# Shaping a nanobody against ribosome-binding factor A

The nanobody in this tutorial covers a patch of beta strands and an adjoining loop, beside a helix, on ribosome-binding factor A from Eubacteriales.

Target sequence: MANHRQERINEDAKRAISEIVRELKDPRIPTMCTVTAVHITPDLKFAKVFVSILDSQEVQQKAIKALVSASGYVRRELAHKIDLRNTPQINFVLDNSIEHGTHIAKLINQVCKDSDE

Starting nanobody: DVQLVESGGGLVQPGGSLRLSCAASGRTDDLYAMGWFRQAPGKAREFVVAIDVFDDTYDAVSLEGRFTISRDNAKNTVYLQINSLRPEDTAVYYCASKRLTGDDEKPEPDEYNYWGQGTLVTVSS

A model of the two together, with the target as the first chain:
Amino acid sequence: MANHRQERINEDAKRAISEIVRELKDPRIPTMCTVTAVHITPDLKFAKVFVSILDSQEVQQKAIKALVSASGYVRRELAHKIDLRNTPQINFVLDNSIEHGTHIAKLINQVCKDSDE
Amino acid sequence: DVQLVESGGGLVQPGGSLRLSCAASGRTDDLYAMGWFRQAPGKAREFVVAIDVFDDTYDAVSLEGRFTISRDNAKNTVYLQINSLRPEDTAVYYCASKRLTGDDEKPEPDEYNYWGQGTLVTVSS
Repeated sequence: MANHRQERINEDAKRAISEIVRELKDPRIPTMCTVTAVHITPDLKFAKVFVSILDSQEVQQKAIKALVSASGYVRRELAHKIDLRNTPQINFVLDNSIEHGTHIAKLINQVCKDSDE
Repeated sequence: DVQLVESGGGLVQPGGSLRLSCAASGRTDDLYAMGWFRQAPGKAREFVVAIDVFDDTYDAVSLEGRFTISRDNAKNTVYLQINSLRPEDTAVYYCASKRLTGDDEKPEPDEYNYWGQGTLVTVSS
């Protein structure tokens, strides 16, 4: 398996994309926007960029729209920062694993309270 | 430049299961995601499930996990497994695919570039 090369590509891209995202000036992107992972297909055609945004769901949705709007710019900056034979198309997705767990806990608590009455 | 052909539709009893197939041909190497939509008579086309090139899957919450997508990359084919069929699942099921043009996780039909002709699933009571 060539997982070590792929892992290096993913980590190099994560560092580069994190820097590029921090430099974006769109006000819809909050300060607490963190790139948590980057997954690139072996053929280098696509990159999935996971972002964590510690804010309300409304802010999260506006931030994702801003990041998607900037994806062409981010792709061009990535091409300048790392030496890949192809620069992948970028897809930004929310990493809401922490928020999802909190939401589930709130739903469970509400059901338990209703049932006790 | 991409053709999608669905198969496997038919008549099934409530509580039954069905497996649909969608074969893609043409310029398929740049496709980002493939998925399934359905349209019941008199209703809008609605998202069912999709799978992307990372094998991540996305399904409509309202379908309660009864719909499972899988892919065979060697055949450029996706499959839809439908379990615990209900009469309200009666619809024409469409295969769709998309290239990456923005937020590819949205289940909106207008973000999908290519569509099959559809296959009818009928769940008789």

Initially, the binder's Val53 and Phe54 rest against the target around Thr41 and Phe46, while its Tyr32 and Leu100 lie on target Phe46 and Asn91. Binder Asp52 and Asp56 form salt bridges with target Lys48, and binder Asp29 forms one with target Lys45. Numbering is sequential along each chain and follows no antibody scheme.

All structures and outcomes here are computed, and none has been confirmed by experiment. Each step makes replacements in the binding loops (CDRs) of the template, the best design so far.

## Step 1: valine 53 to isoleucine, phenylalanine 54 to asparagine

What happens when one CDR2 side chain grows and its neighbour turns polar?

Prediction: The variant is expected to bind far worse. Phe54 lay across target His39, Ile40, Thr41, Phe46, Ala47 and Lys48, and now no reliable pose emerges. Losing that broad aromatic cover is the likely cause, though Ile53 may contribute.

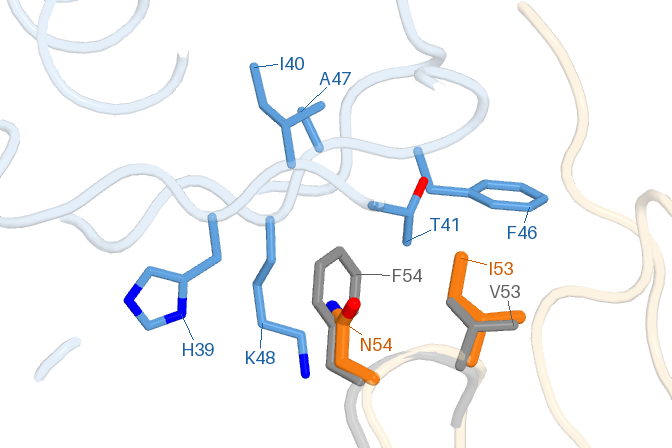
Phenylalanine 54 to asparagine and valine 53 to isoleucine, overlaid on the earlier pose, with old side chains gray, new ones orange and target residues, including Thr41, Phe46 and Lys48, blue. The close-ups each come from a single predicted structure, whose polar contacts are dashed; some don't hold up in repeat predictions, and the text doesn't count them.

## Step 2: glutamate 111 to aspartate

Does the length of this CDR3 acid matter?

Prediction: Modelled binding stays about the same, and the template is kept. The pose shifts, but neither acid holds a lasting contact with the target.

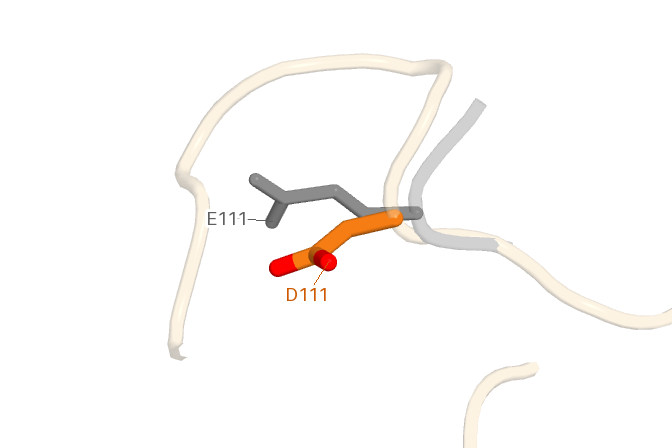
Glutamate 111 to aspartate, with no target residue near enough to draw.

## Step 3: aspartate 30 to glutamate

What does lengthening an acid in CDR1 do?

Prediction: The design is predicted to bind about as well as the template, which stays. Either side chain only grazes target Phe46, so the extra carbon seems to add little.

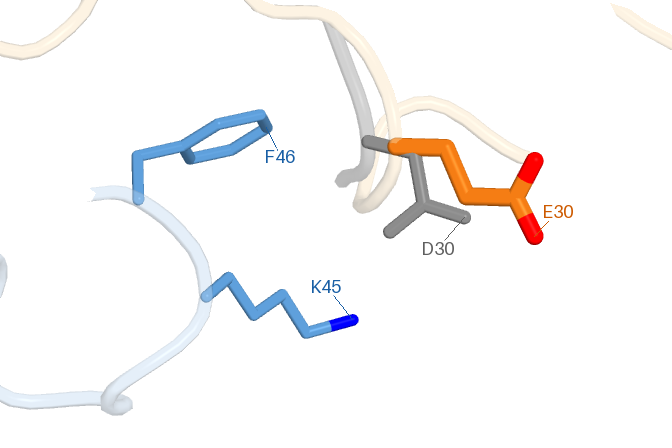
Aspartate 30 to glutamate beside target Lys45 and Phe46.

## Step 4: tyrosine 32 to valine, aspartate 103 to serine, glutamate 105 to leucine

How does the binder respond to replacing a CDR1 ring and two CDR3 acids?

Prediction: It is predicted to bind worse. Val32 still meets target Phe46 but lacks the tyrosine's packing and hydrogen bond with target Asn91. Ser103 touches the target only lightly, as aspartate did, and Leu105 loses a faint contact with target Val93.

In the shifted pose, binder Asp104 reaches Val93, but binder Val53 leaves target Thr41 and binder Leu100 leaves Phe46. Thinner packing plausibly explains the loss, though no single replacement can be blamed.

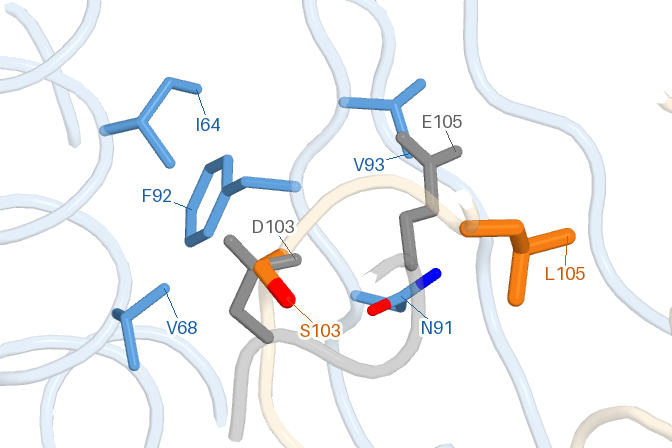
Aspartate 103 to serine and glutamate 105 to leucine near target Val68, Asn91, Phe92 and Val93.

## Step 5: aspartate 29 to glycine, leucine 100 to proline, aspartate 103 to tyrosine

What follows when CDR1 takes a glycine and CDR3 takes two rings?

Prediction: This design is predicted to bind better and becomes the template. Where Asp103 only brushed the surface, Tyr103 settles against the target's helix residues Ile64 and Val68 and strand residue Phe92, a nonpolar patch that probably suits a ring better than a charge.

As the pose moves, binder Gly102 makes backbone hydrogen bonds with target Asn91 and Phe92, and binder Asp104 forms a salt bridge with target Lys48. Gly29 gives up the salt bridge to target Lys45 but keeps the backbone hydrogen bond. Pro100 retains target Phe46 while releasing Gln89 and Asn91. Credit belongs to the three replacements as a set.

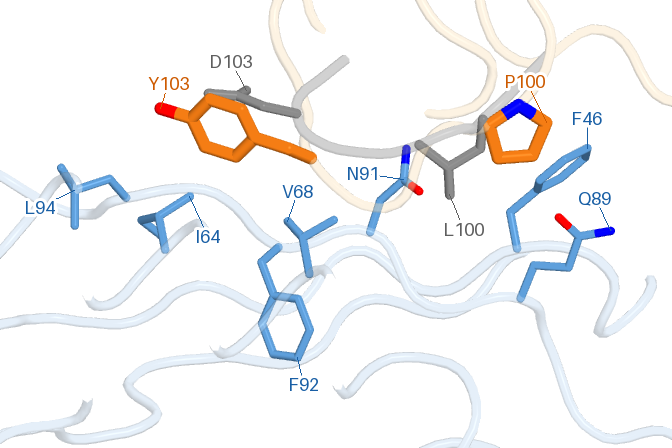
Aspartate 103 to tyrosine and leucine 100 to proline, overlaid in the new pose, near target Phe46, Ile64, Val68 and Phe92.

## Step 6: tyrosine 32 to histidine, aspartate 56 to glutamate, proline 100 to leucine

What if all three loops change at once?

Prediction: Computed binding is far worse, and the variant cannot be placed with confidence. In the template, Tyr32 and Pro100 both contact target Phe46, Tyr32 also covers target Asn91, and Asp56 pairs with target Lys48. Disturbing these together may be too much, but their shares cannot be separated.

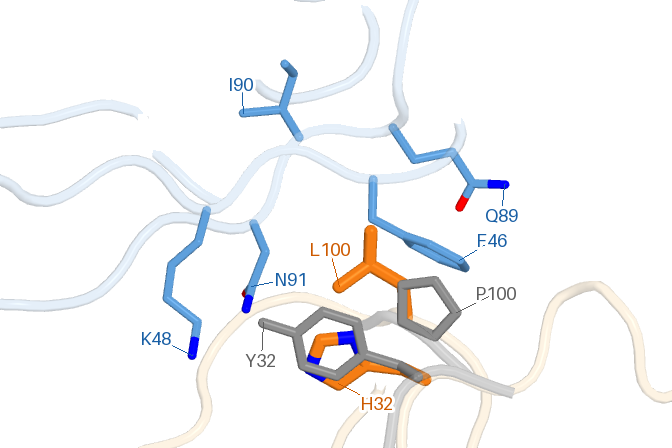
Proline 100 to leucine and tyrosine 32 to histidine near target Phe46, Gln89 and Asn91.

## Step 7: glycine 102 to aspartate, tyrosine 103 to proline

How do an acid and a proline fare in the middle of CDR3?

Prediction: With this pair, the nanobody is predicted to bind far worse. No dependable pose remains. Gly102 had bonded to target Asn91 and Phe92, and Tyr103 had covered the nonpolar patch. Proline removes the aromatic surface, and either replacement could distort the backbone.

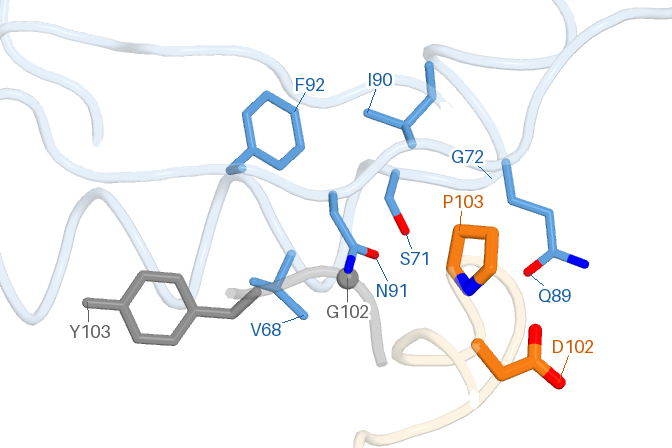
Tyrosine 103 to proline and glycine 102 to aspartate, overlaid on the earlier pose, near target Val68, Ser71, Asn91 and Phe92.

## Step 8: glutamate 108 to aspartate

What comes of shortening an acid later in CDR3?

Prediction: Expected binding is essentially unchanged, so the template stays. Although the pose moves, neither residue steadily engages the target.

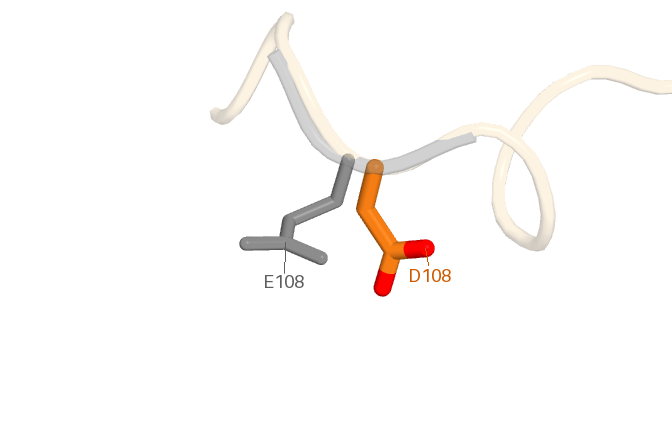
Glutamate 108 to aspartate, with no target residue within drawing range.

## Step 9: tyrosine 32 to methionine

How does a flexible chain compare with this CDR1 ring?

Prediction: The methionine variant is predicted to bind worse. Tyr32 spans target Phe46 and Asn91, whereas Met32 reaches only Asn91. Valine in step 4 kept only Phe46, which suggests that a broad ring is needed to cover both.

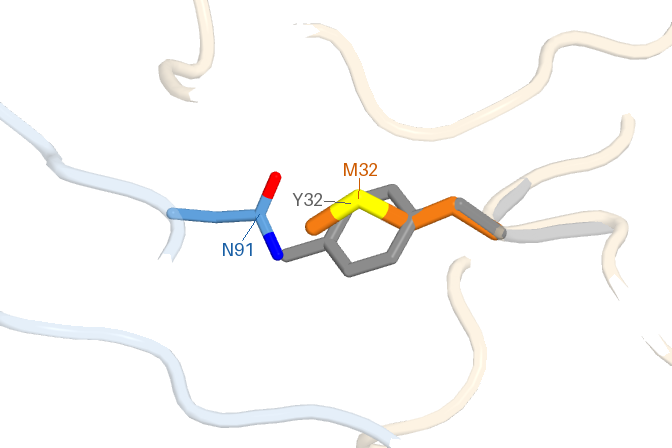
Tyrosine 32 to methionine, overlaid in the new pose, beside target Asn91.

## Step 10: glutamate 105 to arginine, proline 107 to tyrosine

What do a charge reversal and a new aromatic ring do in CDR3?

Prediction: Together they give better predicted binding, and both enter the template. Neither old residue had a stable target contact. Arg105 has none either, and Tyr107 merely skims target Glu99. The shifted pose even brings binder Lys106 near target Lys48, a like charge, so the contacts do not explain the gain.

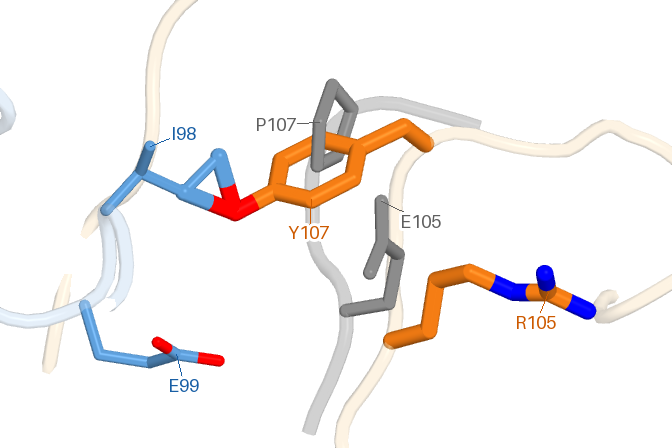
Proline 107 to tyrosine and glutamate 105 to arginine, with target Ile98 and Glu99.

## Step 11: glycine 102 to aspartate

What does this CDR3 replacement do on its own?

Prediction: Alone, it makes modelled binding far worse. Asp102 keeps the backbone bond with target Phe92, presses against target Val68 and Ser71, and hydrogen bonds to Ser71. Binder Thr101 takes over the bond to target Asn91. However, binder Asp104 loses its packing and salt bridge with target Lys48, perhaps because the added side chain displaces the loop.

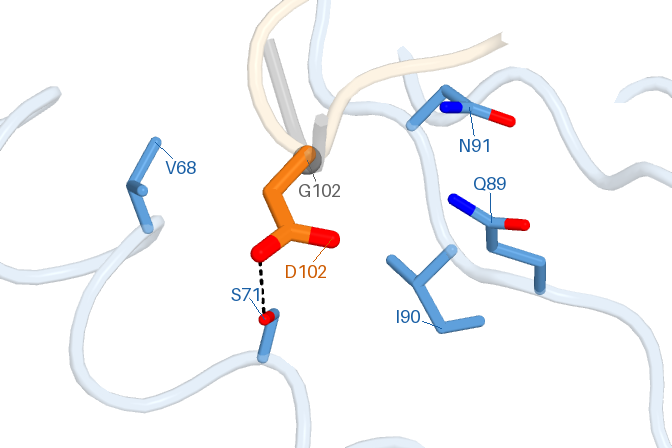
Glycine 102 to aspartate near target Val68, Ser71 and Asn91.

## Step 12: glycine 102 to arginine

How does a positive charge fare at the same position?

Prediction: This variant, too, is predicted to bind far worse. Arg102 meets target Val68 and Ser71 much as aspartate did, and binder Asp104 again parts from target Lys48, although binder Tyr32 gains a hydrogen bond to target Asn91. Since opposite charges behave alike, the likely issue is space or glycine's backbone freedom.

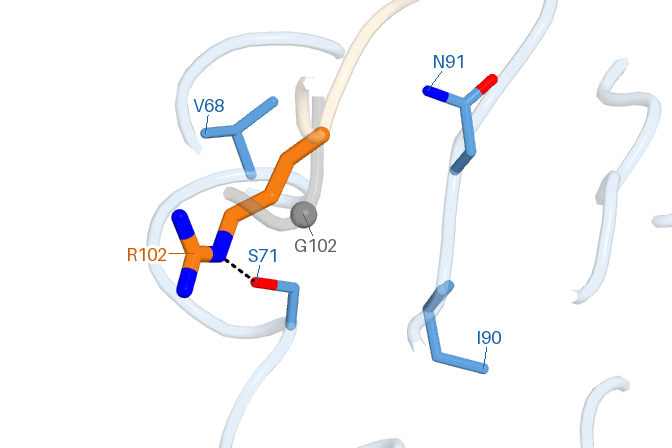
Glycine 102 to arginine near target Val68, Ser71 and Asn91.

## Step 13: proline 100 to isoleucine, aspartate 104 to glutamine

What if CDR3 trades a proline for a branched chain and an acid for an amide?

Prediction: Far worse binding is predicted. Ile100 slides from target Phe46 toward Asn91. Gln104 also lies on Asn91, without aspartate's salt bridge to target Lys48, packing against Val93 or backbone bond with Phe92.

Binder Gly102 loses its own bond with Phe92, and binder Tyr103 moves from target Ile64 and Val68 to Lys65. These CDR3 contacts appear to depend on one another, though either replacement could start the slip.

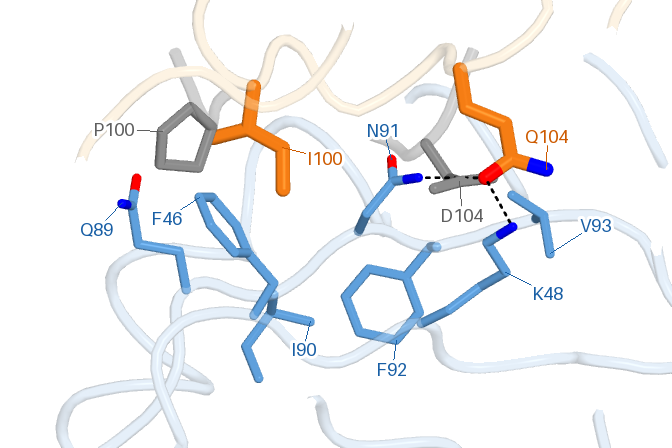
Aspartate 104 to glutamine and proline 100 to isoleucine near target Phe46, Lys48, Asn91 and Val93.

## Step 14: tyrosine 58 to glutamate

What happens when a CDR2 ring becomes an acid?

Prediction: The result is predicted to bind better and is adopted as the template. Tyr58 hydrogen bonded to target Lys48, whereas Glu58 has no persistent contact in the shifted pose. Extra negative charge near that lysine might help, but direct contacts do not account for the gain.

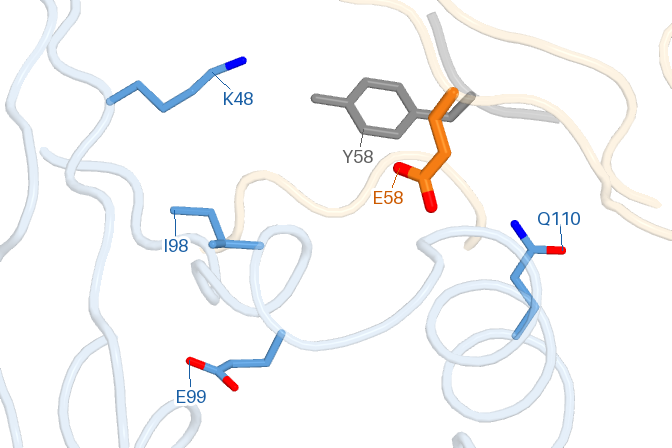
Tyrosine 58 to glutamate, with target Lys48, Ile98, Glu99 and Gln110.

## Step 15: glycine 29 to phenylalanine, tyrosine 107 to threonine

What results from adding a ring to CDR1 and removing one from CDR3?

Prediction: The design is expected to bind far worse, and the template stands. Phe29 lacks glycine's backbone hydrogen bond to target Lys45, and binder Val53 comes off target Thr41. Position 107 has no firm contact before or after. The lost bond points toward position 29, but the two replacements are not tested apart.

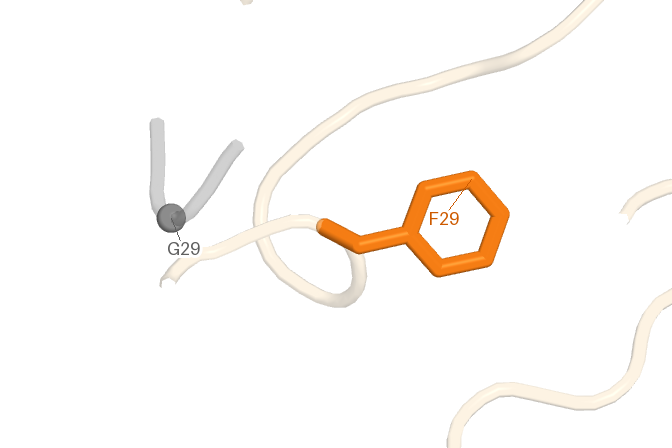
Glycine 29 to phenylalanine, overlaid in the new pose, with no target residue close enough to show.

## What this target wants from a binder

The best design comes from step 14 and is predicted to bind far better than the starting nanobody. It carries the new residues Gly29, Glu58, Pro100, Tyr103, Arg105 and Tyr107.

Final nanobody: DVQLVESGGGLVQPGGSLRLSCAASGRTGDLYAMGWFRQAPGKAREFVVAIDVFDDTEDAVSLEGRFTISRDNAKNTVYLQINSLRPEDTAVYYCASKRPTGYDRKYEPDEYNYWGQGTLVTVSS

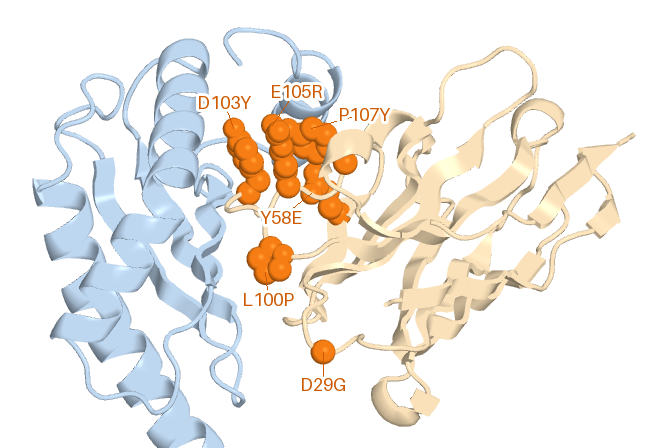
The final complex, with the target pale blue, the binder pale orange and side chains that differ from the start as orange spheres.

The predictions favor aromatic rings at three binder positions: Phe54 over the target's strands, Tyr32 across target Phe46 and Asn91, and Tyr103 against target Ile64 and Val68. Binder Val53 and Pro100 complete the nonpolar cover around Phe46. Of these five positions, only 32 is tested alone.

They also favor acids at binder positions 52, 56 and 104 around target Lys48, and glycine where the backbone makes the bonds, clearly at 102 and tentatively at 29. Glu58 and the Arg105 and Tyr107 pair are favored for unclear reasons, while acid length at 30, 108 and 111 matters little.

The predictions argue against removing the three rings, giving position 102 a side chain, or pulling binder Asp104 away from target Lys48, even when new contacts appear in exchange.